Designing a minibinder against a Corynebacterium ImmA/IrrE metallo-endopeptidase

Let us begin with the surface the binder covers: mainly a loop and the helix that follows it, on an ImmA/IrrE family metallo-endopeptidase from Corynebacterium. The loop offers exposed backbone, an aspartate, a leucine and a proline, and the helix adds tryptophan, valine, lysine and glutamine.

Here is the target: MKALAKDPSLVEMALEAGIDVVTHHGGDKGRWHPATRTISLRDDLPARARRCTLAHELGHAVLGHAAGPDLPQWVVDKQERAADRWAAETLISEDAYKSAEAALGPHPGAIAAELGVTVHILDVWRTMNQQSIHCI

And here is the starting design, a helical minibinder of 79 residues: SREERERENAERIRSLKDFLEKQIASGAEISPEKLAQMDQIVDGIDEGELAEALDDIRARYADKPPSELFAAMLARLAQ

Co-folded model of the target and the binder:
Amino acid sequence: MKALAKDPSLVEMALEAGIDVVTHHGGDKGRWHPATRTISLRDDLPARARRCTLAHELGHAVLGHAAGPDLPQWVVDKQERAADRWAAETLISEDAYKSAEAALGPHPGAIAAELGVTVHILDVWRTMNQQSIHCI
Amino acid sequence: SREERERENAERIRSLKDFLEKQIASGAEISPEKLAQMDQIVDGIDEGELAEALDDIRARYADKPPSELFAAMLARLAQ
């Protein structure tokens, strides 16, 4: 079964948004350059990591995240969490998650492999779909 | 908690002030990139506390506005 037959290609999404996608060697897994509207992916990423990294960087683009050395760390941290959430929502549907869990059991590695994502992105998705119990 | 939120807001207001002072010290000119960075910082600050912070900043620089860039940034934030 094609798990993503109805999802648009992330590369197609980037193209439609006027975003260049290139590669780089070493360093960070991915980079978003707002001034040039360019995403760069490290050239050694396995397929699932490449897909999740591209979605994460597209999240920065879609959410309009600024970059720069003067940004406070709490802004950078907020941006990273938001980009992860965007990637998780884009890559994982509730129906696909429920089908994978029903078929494979509550095993994160197996579910992540079935959904074509990293365990990190699956964990982000699961956290988003749990009600917060930290009410003040 | 309320105390945790108040501490976080105070830190974020400090960050805004520090960012503005860095732009003054560097002699930076207005650019879309700098305005976008400022907008990202203020997006995390409660509207009422931002208004108070802007009033404090204006009072601090009432006699000697540091630059036209600084004044333009404050005017943008007041909208």

All structures and effects on binding here are computed, not measured, and reflect how a structure prediction model rates the interface. A script picks the substitutions, always in the binder, and each candidate is built on the running best and compared with it.

We start with R12P/E33D/K34E. Arg12, on the binder's first helix, lies against target Trp74. On the second helix, Glu33 grazes target Ala35 and Lys34 forms a salt bridge with target Asp70. The modelled interface deteriorates sharply, and the binder can no longer be placed reliably. Proline may disrupt the helix, and a glutamate facing Asp70 would turn attraction into repulsion.

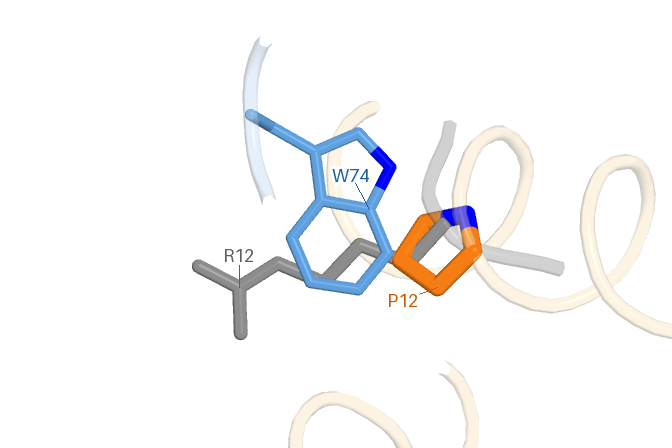
R12P beside target Trp74, with the old side chain in gray, the new one in orange and the target in blue. Throughout, dashed lines are the polar contacts of just the one model drawn; the discussion ignores those that don't recur across predictions.

Next comes R12K/I41V. Binder Arg12 touches target Trp74, while Ile41, on the second helix, nestles against target Pro72, Trp74 and Val75. Predicted affinity decreases, and no trustworthy complex emerges. Valine is a carbon smaller and may cover that nonpolar patch less well, though the lysine could also contribute.

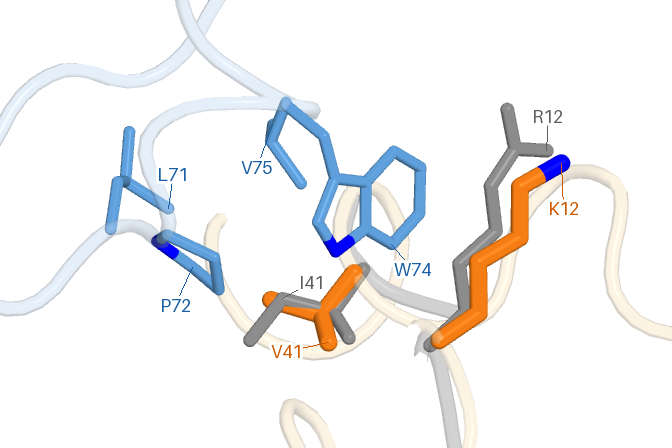
I41V and R12K with target Leu71, Pro72, Trp74 and Val75.

In E11Y/Q37N/G44M, binder Gln37 starts out hydrogen-bonded to the backbone of target Ala67 and resting on Leu71. Binder Glu11 skims target Trp74, and Gly44 skims Trp74 and Lys78. This is a much poorer predicted binder, with no dependable binding mode. Asparagine may be too short to reach the loop backbone, and methionine may crowd the target helix.

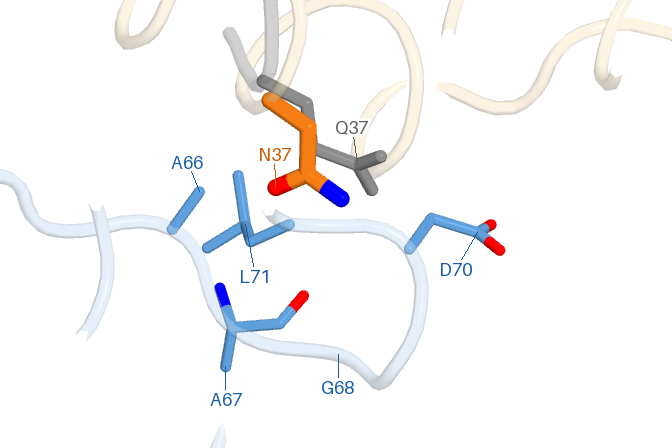
Q37N near target Ala66, Ala67, Asp70 and Leu71.

Now take Q40D/E47N/E49D. Gln40, on the binder's second helix, leans on target Ala66 and hydrogen-bonds to target Gln79. Binder Glu47, in a loop, and Glu49, on the third helix, have no lasting target contact. The modelled interface improves, and all three substitutions enter the running best. Asp40 keeps the bond to Gln79 and makes one to the Ala66 backbone. Binder Gln37 now touches Ala66 too, although binder Asp43 loses its salt bridge to target Lys78. A short carboxylate is a good partner for a backbone amide, so Asp40 is a plausible cause, but its effect is not isolated.

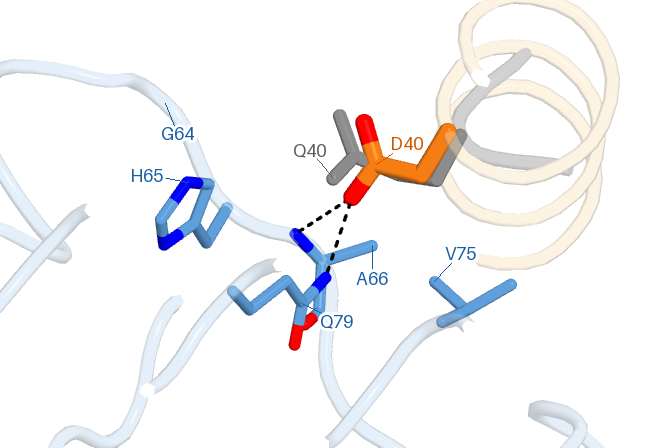
Q40D among target Gly64, His65, Ala66, Val75 and Gln79.

On that design we try K34N/A36D/Q37V. Binder Lys34 pairs with target Asp70, Ala36 brushes target Ala66, and Gln37 lies along the target loop. The combination is computed to be strongly unfavorable, and the binder's position becomes uncertain. Asparagine lacks lysine's charge and valine's side chain cannot hydrogen-bond, so the hold on the loop probably suffers.

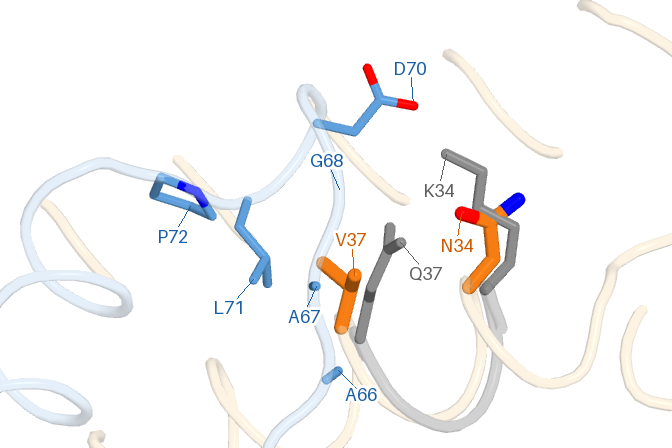
Q37V and K34N, overlaid on the earlier pose, with target Ala66, Ala67, Asp70 and Leu71.

E11F/F19H changes the binder's first helix, where Glu11 now has no persistent contact and Phe19 rests against target Asp70. Predicted affinity decreases steeply. Without a reliable complex we can only guess: histidine may replace the phenyl ring poorly, or the new phenylalanine may disturb the approach to target Trp74.

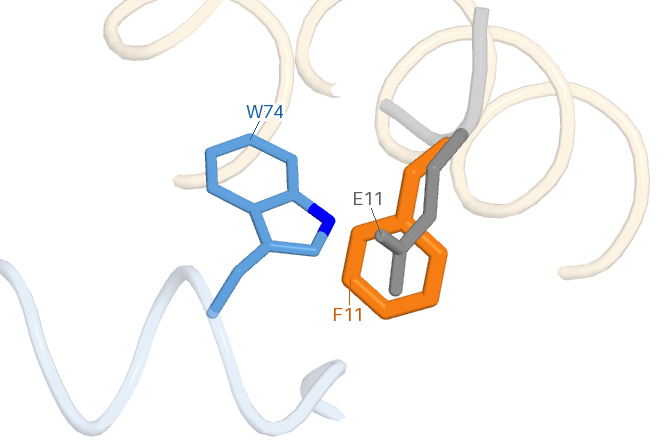
E11F, overlaid on the earlier pose, near target Trp74.

Consider F19V/Q37F/D40K. Binder Phe19 touches target Asp70, Gln37 bonds to the target's Ala67 backbone, and Asp40 bonds to target Ala66 and Gln79. The candidate is far inferior by the score and has no convincing placement. Neither a phenylalanine nor a charged lysine side chain accepts ordinary hydrogen bonds, which may explain it.

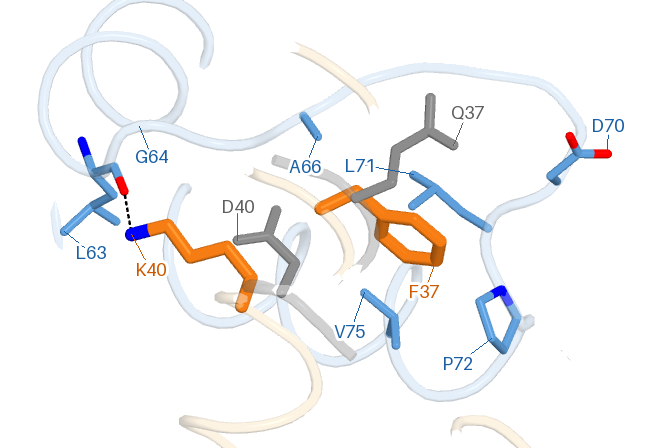
Q37F and D40K with target Gly64, Ala66, Asp70, Leu71 and Val75.

S15W/K34Y/Q37I brings in Ser15, on the binder's first helix, which sits against target Pro72 and hydrogen-bonds to target Trp74. Binder Lys34 and Gln37 hold the target loop at Asp70 and Ala67. The modelled interface deteriorates greatly, leaving no clear arrangement to inspect. Tryptophan is probably too large for the serine's niche, and the other substitutions remove a charge and an amide that engage the loop.

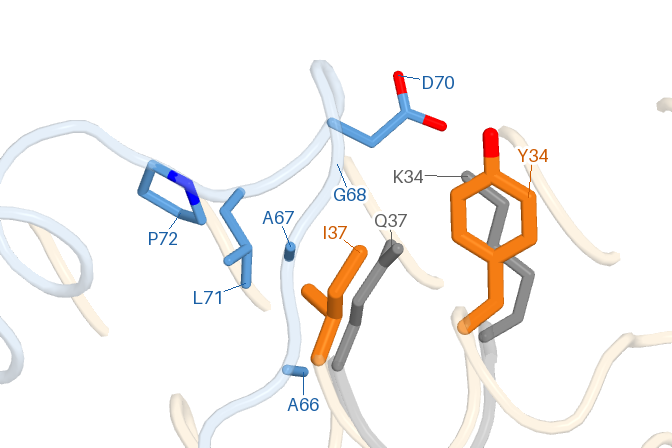
Q37I and K34Y, superposed on the earlier pose, with target Ala67, Asp70, Leu71 and Pro72.

With R12V/A36G, we replace the arginine lying on target Trp74 and the alanine just reaching target Ala66. The result is a far poorer predicted binder whose docking is unresolved. Valine may not reach the indole ring, and both new residues favor helices less than the old ones.

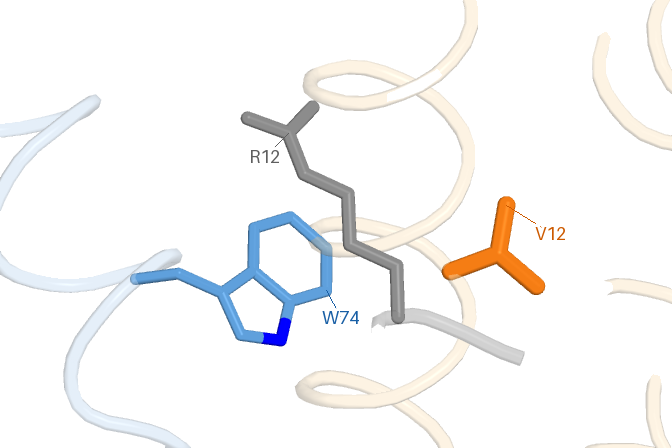
R12V, superposed on the earlier pose, beside target Trp74.

S15Y/E33W/D40T alters the serine bonded to target Trp74, the glutamate at the edge of target Ala35, and the aspartate bonded to target Ala66 and Gln79. These substitutions are computed to be highly unfavorable, and the model settles on no firm geometry. The large rings may crowd the interface, and threonine may not reproduce the carboxylate's bonds.

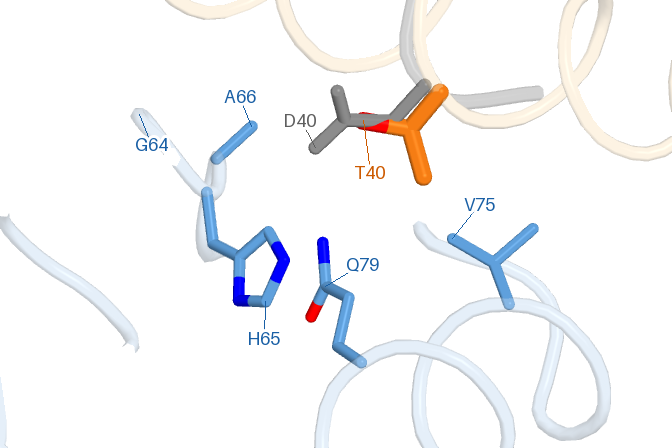
D40T, overlaid on the earlier pose, with target His65, Ala66 and Gln79.

We turn to N9Q/D55A. Neither Asn9, on the binder's first helix, nor Asp55, on its third, touches the target consistently. Predicted affinity increases, and this candidate becomes the running best. The new residues make no steady contact either, but binder Asp43 regains its salt bridge with target Lys78. Glutamine and alanine both favor helices more than the residues they replace, so the benefit may come indirectly, through a steadier fold.

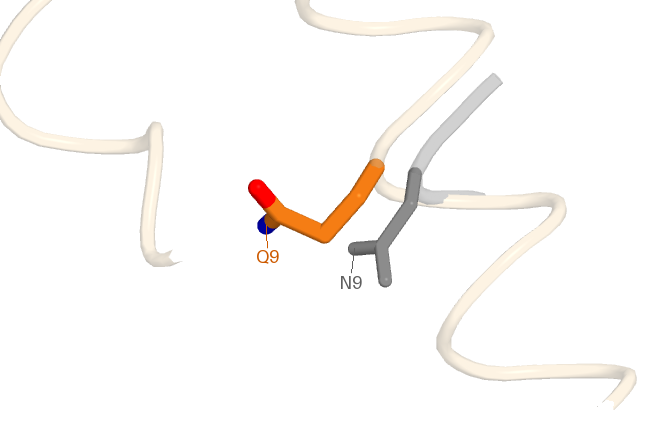
N9Q, with no target residue close enough to be drawn.

From there we make A36M/G44Y on the binder's second helix. Ala36 lightly meets target Ala66, as Gly44 does target Trp74 and Lys78. By the score, the candidate is markedly inferior. Its placement is unreliable, but these positions may simply lack room for large side chains.

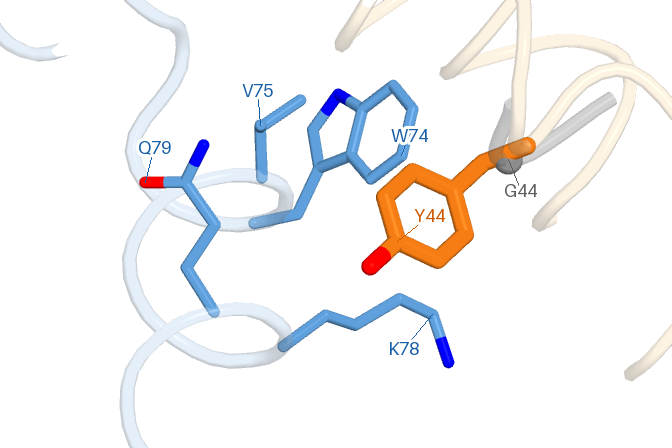
G44Y with target Trp74, Val75, Lys78 and Gln79.

R12E/D40E/D43E replaces the arginine on target Trp74, the aspartate bonded to target Ala66 and Gln79, and the aspartate paired with target Lys78. The modelled interface deteriorates severely. Binder Glu12 still touches Trp74, and Glu40 keeps the hydrogen bonds while pressing on target His65 and Gln79. Binder Glu43 loses Lys78, which turns to binder Asp46 and the Gly44 backbone. Binder Ile41 gains target Leu71, while Gln37 slips off target Ala66. Longer side chains may shift the fit, but these contacts do not readily explain so large a decline.

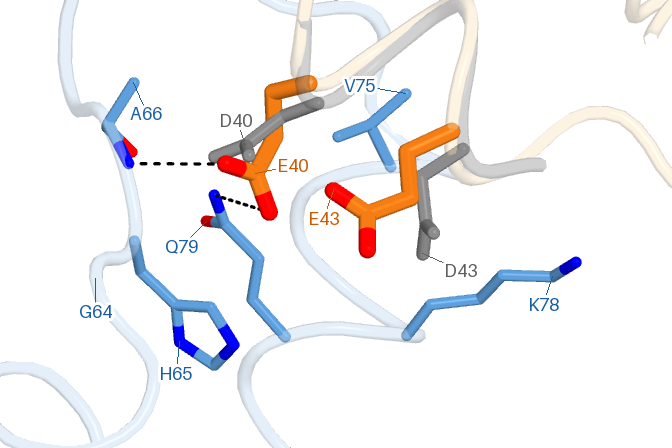
D40E and D43E with target His65, Ala66, Lys78 and Gln79.

In Q37W/I41W, the outgoing glutamine lies along the target loop, and the isoleucine covers target Pro72, Trp74 and Val75. We see a large decrease in predicted affinity, with no credible complex. Tryptophans at the center of the interface probably hold the surfaces apart.

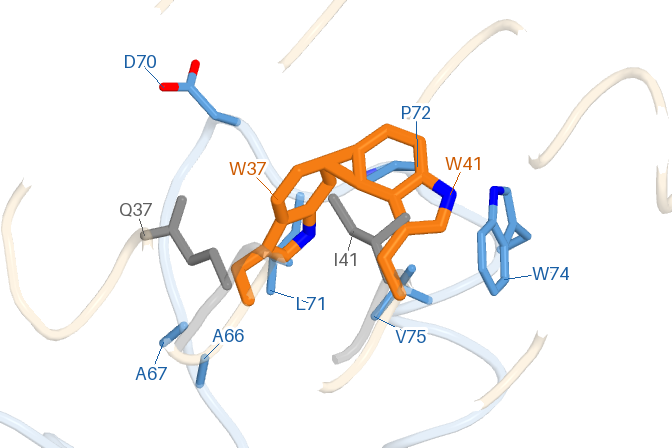
Q37W and I41W, placed on the earlier pose, with target Ala67, Leu71, Pro72, Trp74 and Val75.

What about F19R/Q37Y? Binder Phe19 rests on target Asp70, and Gln37 contacts target Ala66, Ala67 and Leu71. The pair is computed to be very unfavorable, and the binding mode is left in doubt. Arginine could in principle pair with Asp70, but tyrosine likely fits poorly where glutamine meets the backbone.

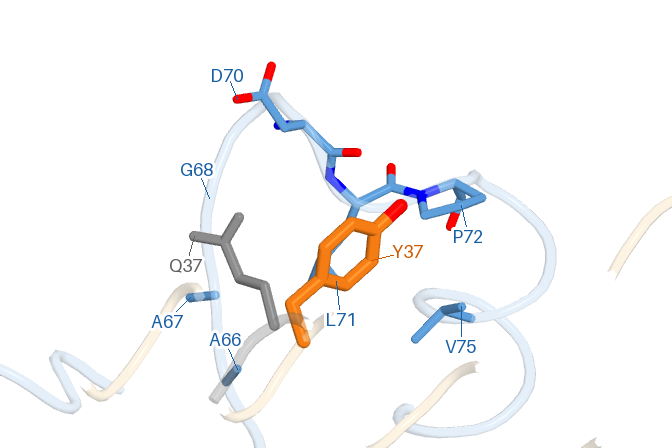
Q37Y, placed on the earlier pose, with target Ala66, Ala67, Asp70 and Leu71.

S15L/K34R/G44Q changes the serine against target Pro72 and Trp74, the lysine paired with target Asp70, and the glycine bordering target Trp74 and Lys78. It gives a much poorer predicted binder that the model cannot position with confidence. Arginine preserves the charge, so the missing serine hydroxyl or the added bulk may be responsible.

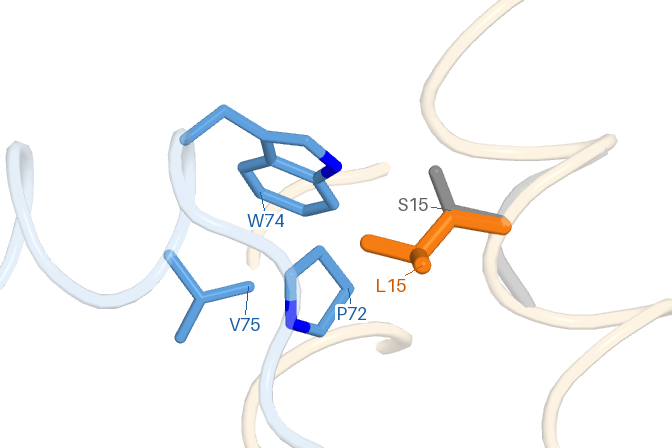
S15L, overlaid on the earlier pose, with target Pro72, Trp74 and Val75.

Next is E33I/I41L. Binder Glu33 hardly reaches target Ala35, while Ile41 sits on the target's nonpolar patch. The modelled interface deteriorates substantially, and no secure pose remains. Leucine matches isoleucine in size but branches differently, so shape may matter here, although losing the glutamate could matter too.

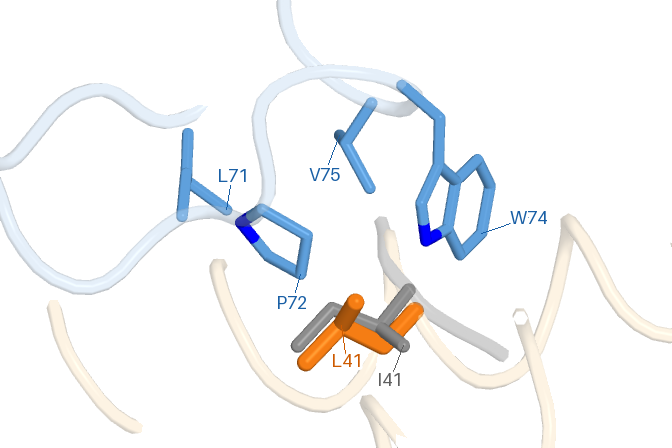
I41L, superposed on the earlier pose, with target Leu71, Pro72, Trp74 and Val75.

In R12K/D18E/D40L, binder Arg12 starts on target Trp74, Asp18 has no regular target partner, and Asp40 bonds to target Ala66 and Gln79. The candidate is far inferior by the score. Binder Lys12 still lies on Trp74, and Glu18 remains unengaged. Leu40 touches target His65 and Ala66 but loses the hydrogen bonds, and binder Gln37 loses contact with Ala66. Nonpolar contact seems a poor exchange for those bonds, though the other substitutions may share the blame.

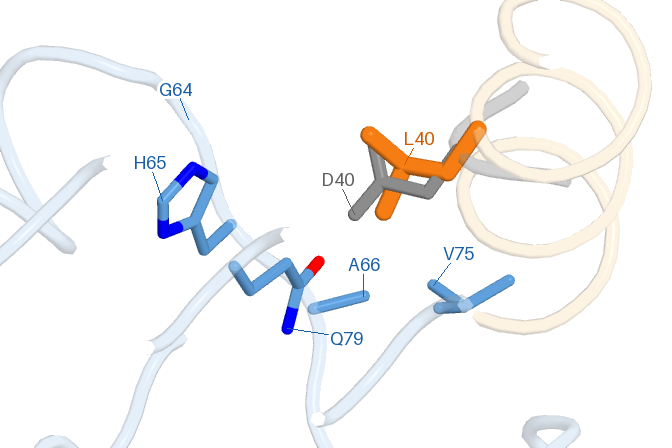
D40L among target Gly64, His65, Ala66, Val75 and Gln79.

The best design overall carries N9Q/Q40D/E47N/E49D/D55A. It is a far better predicted binder than the start, and its interface is modelled with confidence.

Its sequence is: SREEREREQAERIRSLKDFLEKQIASGAEISPEKLAQMDDIVDGIDNGDLAEALADIRARYADKPPSELFAAMLARLAQ

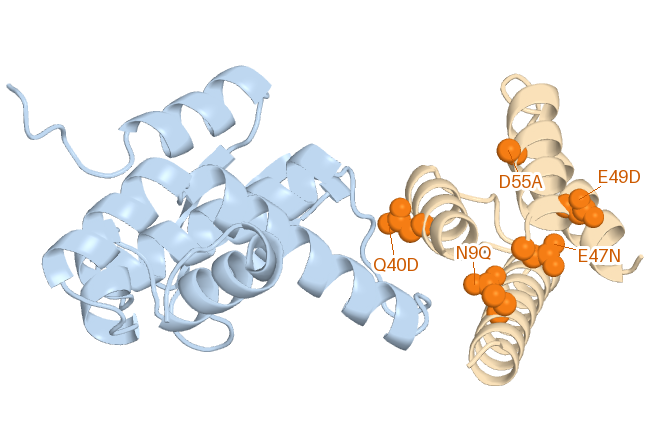
The whole final complex, with the target in pale blue, the binder in pale orange and side chains that differ from the start as orange spheres.

So what does this target want? Every candidate combines substitutions, so lessons about single positions are inferences. Along the target loop, the predictions favor polar side chains of the right length: binder Gln37 for the Ala67 backbone, and binder Asp40 for the Ala66 backbone and nearby Gln79. Around target Asp70, the favored design offers salt bridges from Lys22 and Lys34, a hydrogen bond from Gln23 and the ring of Phe19.

On the patch formed by target Pro72, Trp74 and Val75, the predictions favor binder Ile41, with a small hydrogen-bonding Ser15 and a long Arg12 alongside Trp74. Binder Asp43 pairs with target Lys78, although one predicted gain comes despite losing that bridge. Helix-friendly residues away from the interface may also help.

What the predictions disfavor are combinations that add bulk at binder positions 15, 36 or 44, replace Gln37 or Lys34, or make even conservative swaps at Arg12, Asp40 or Ile41.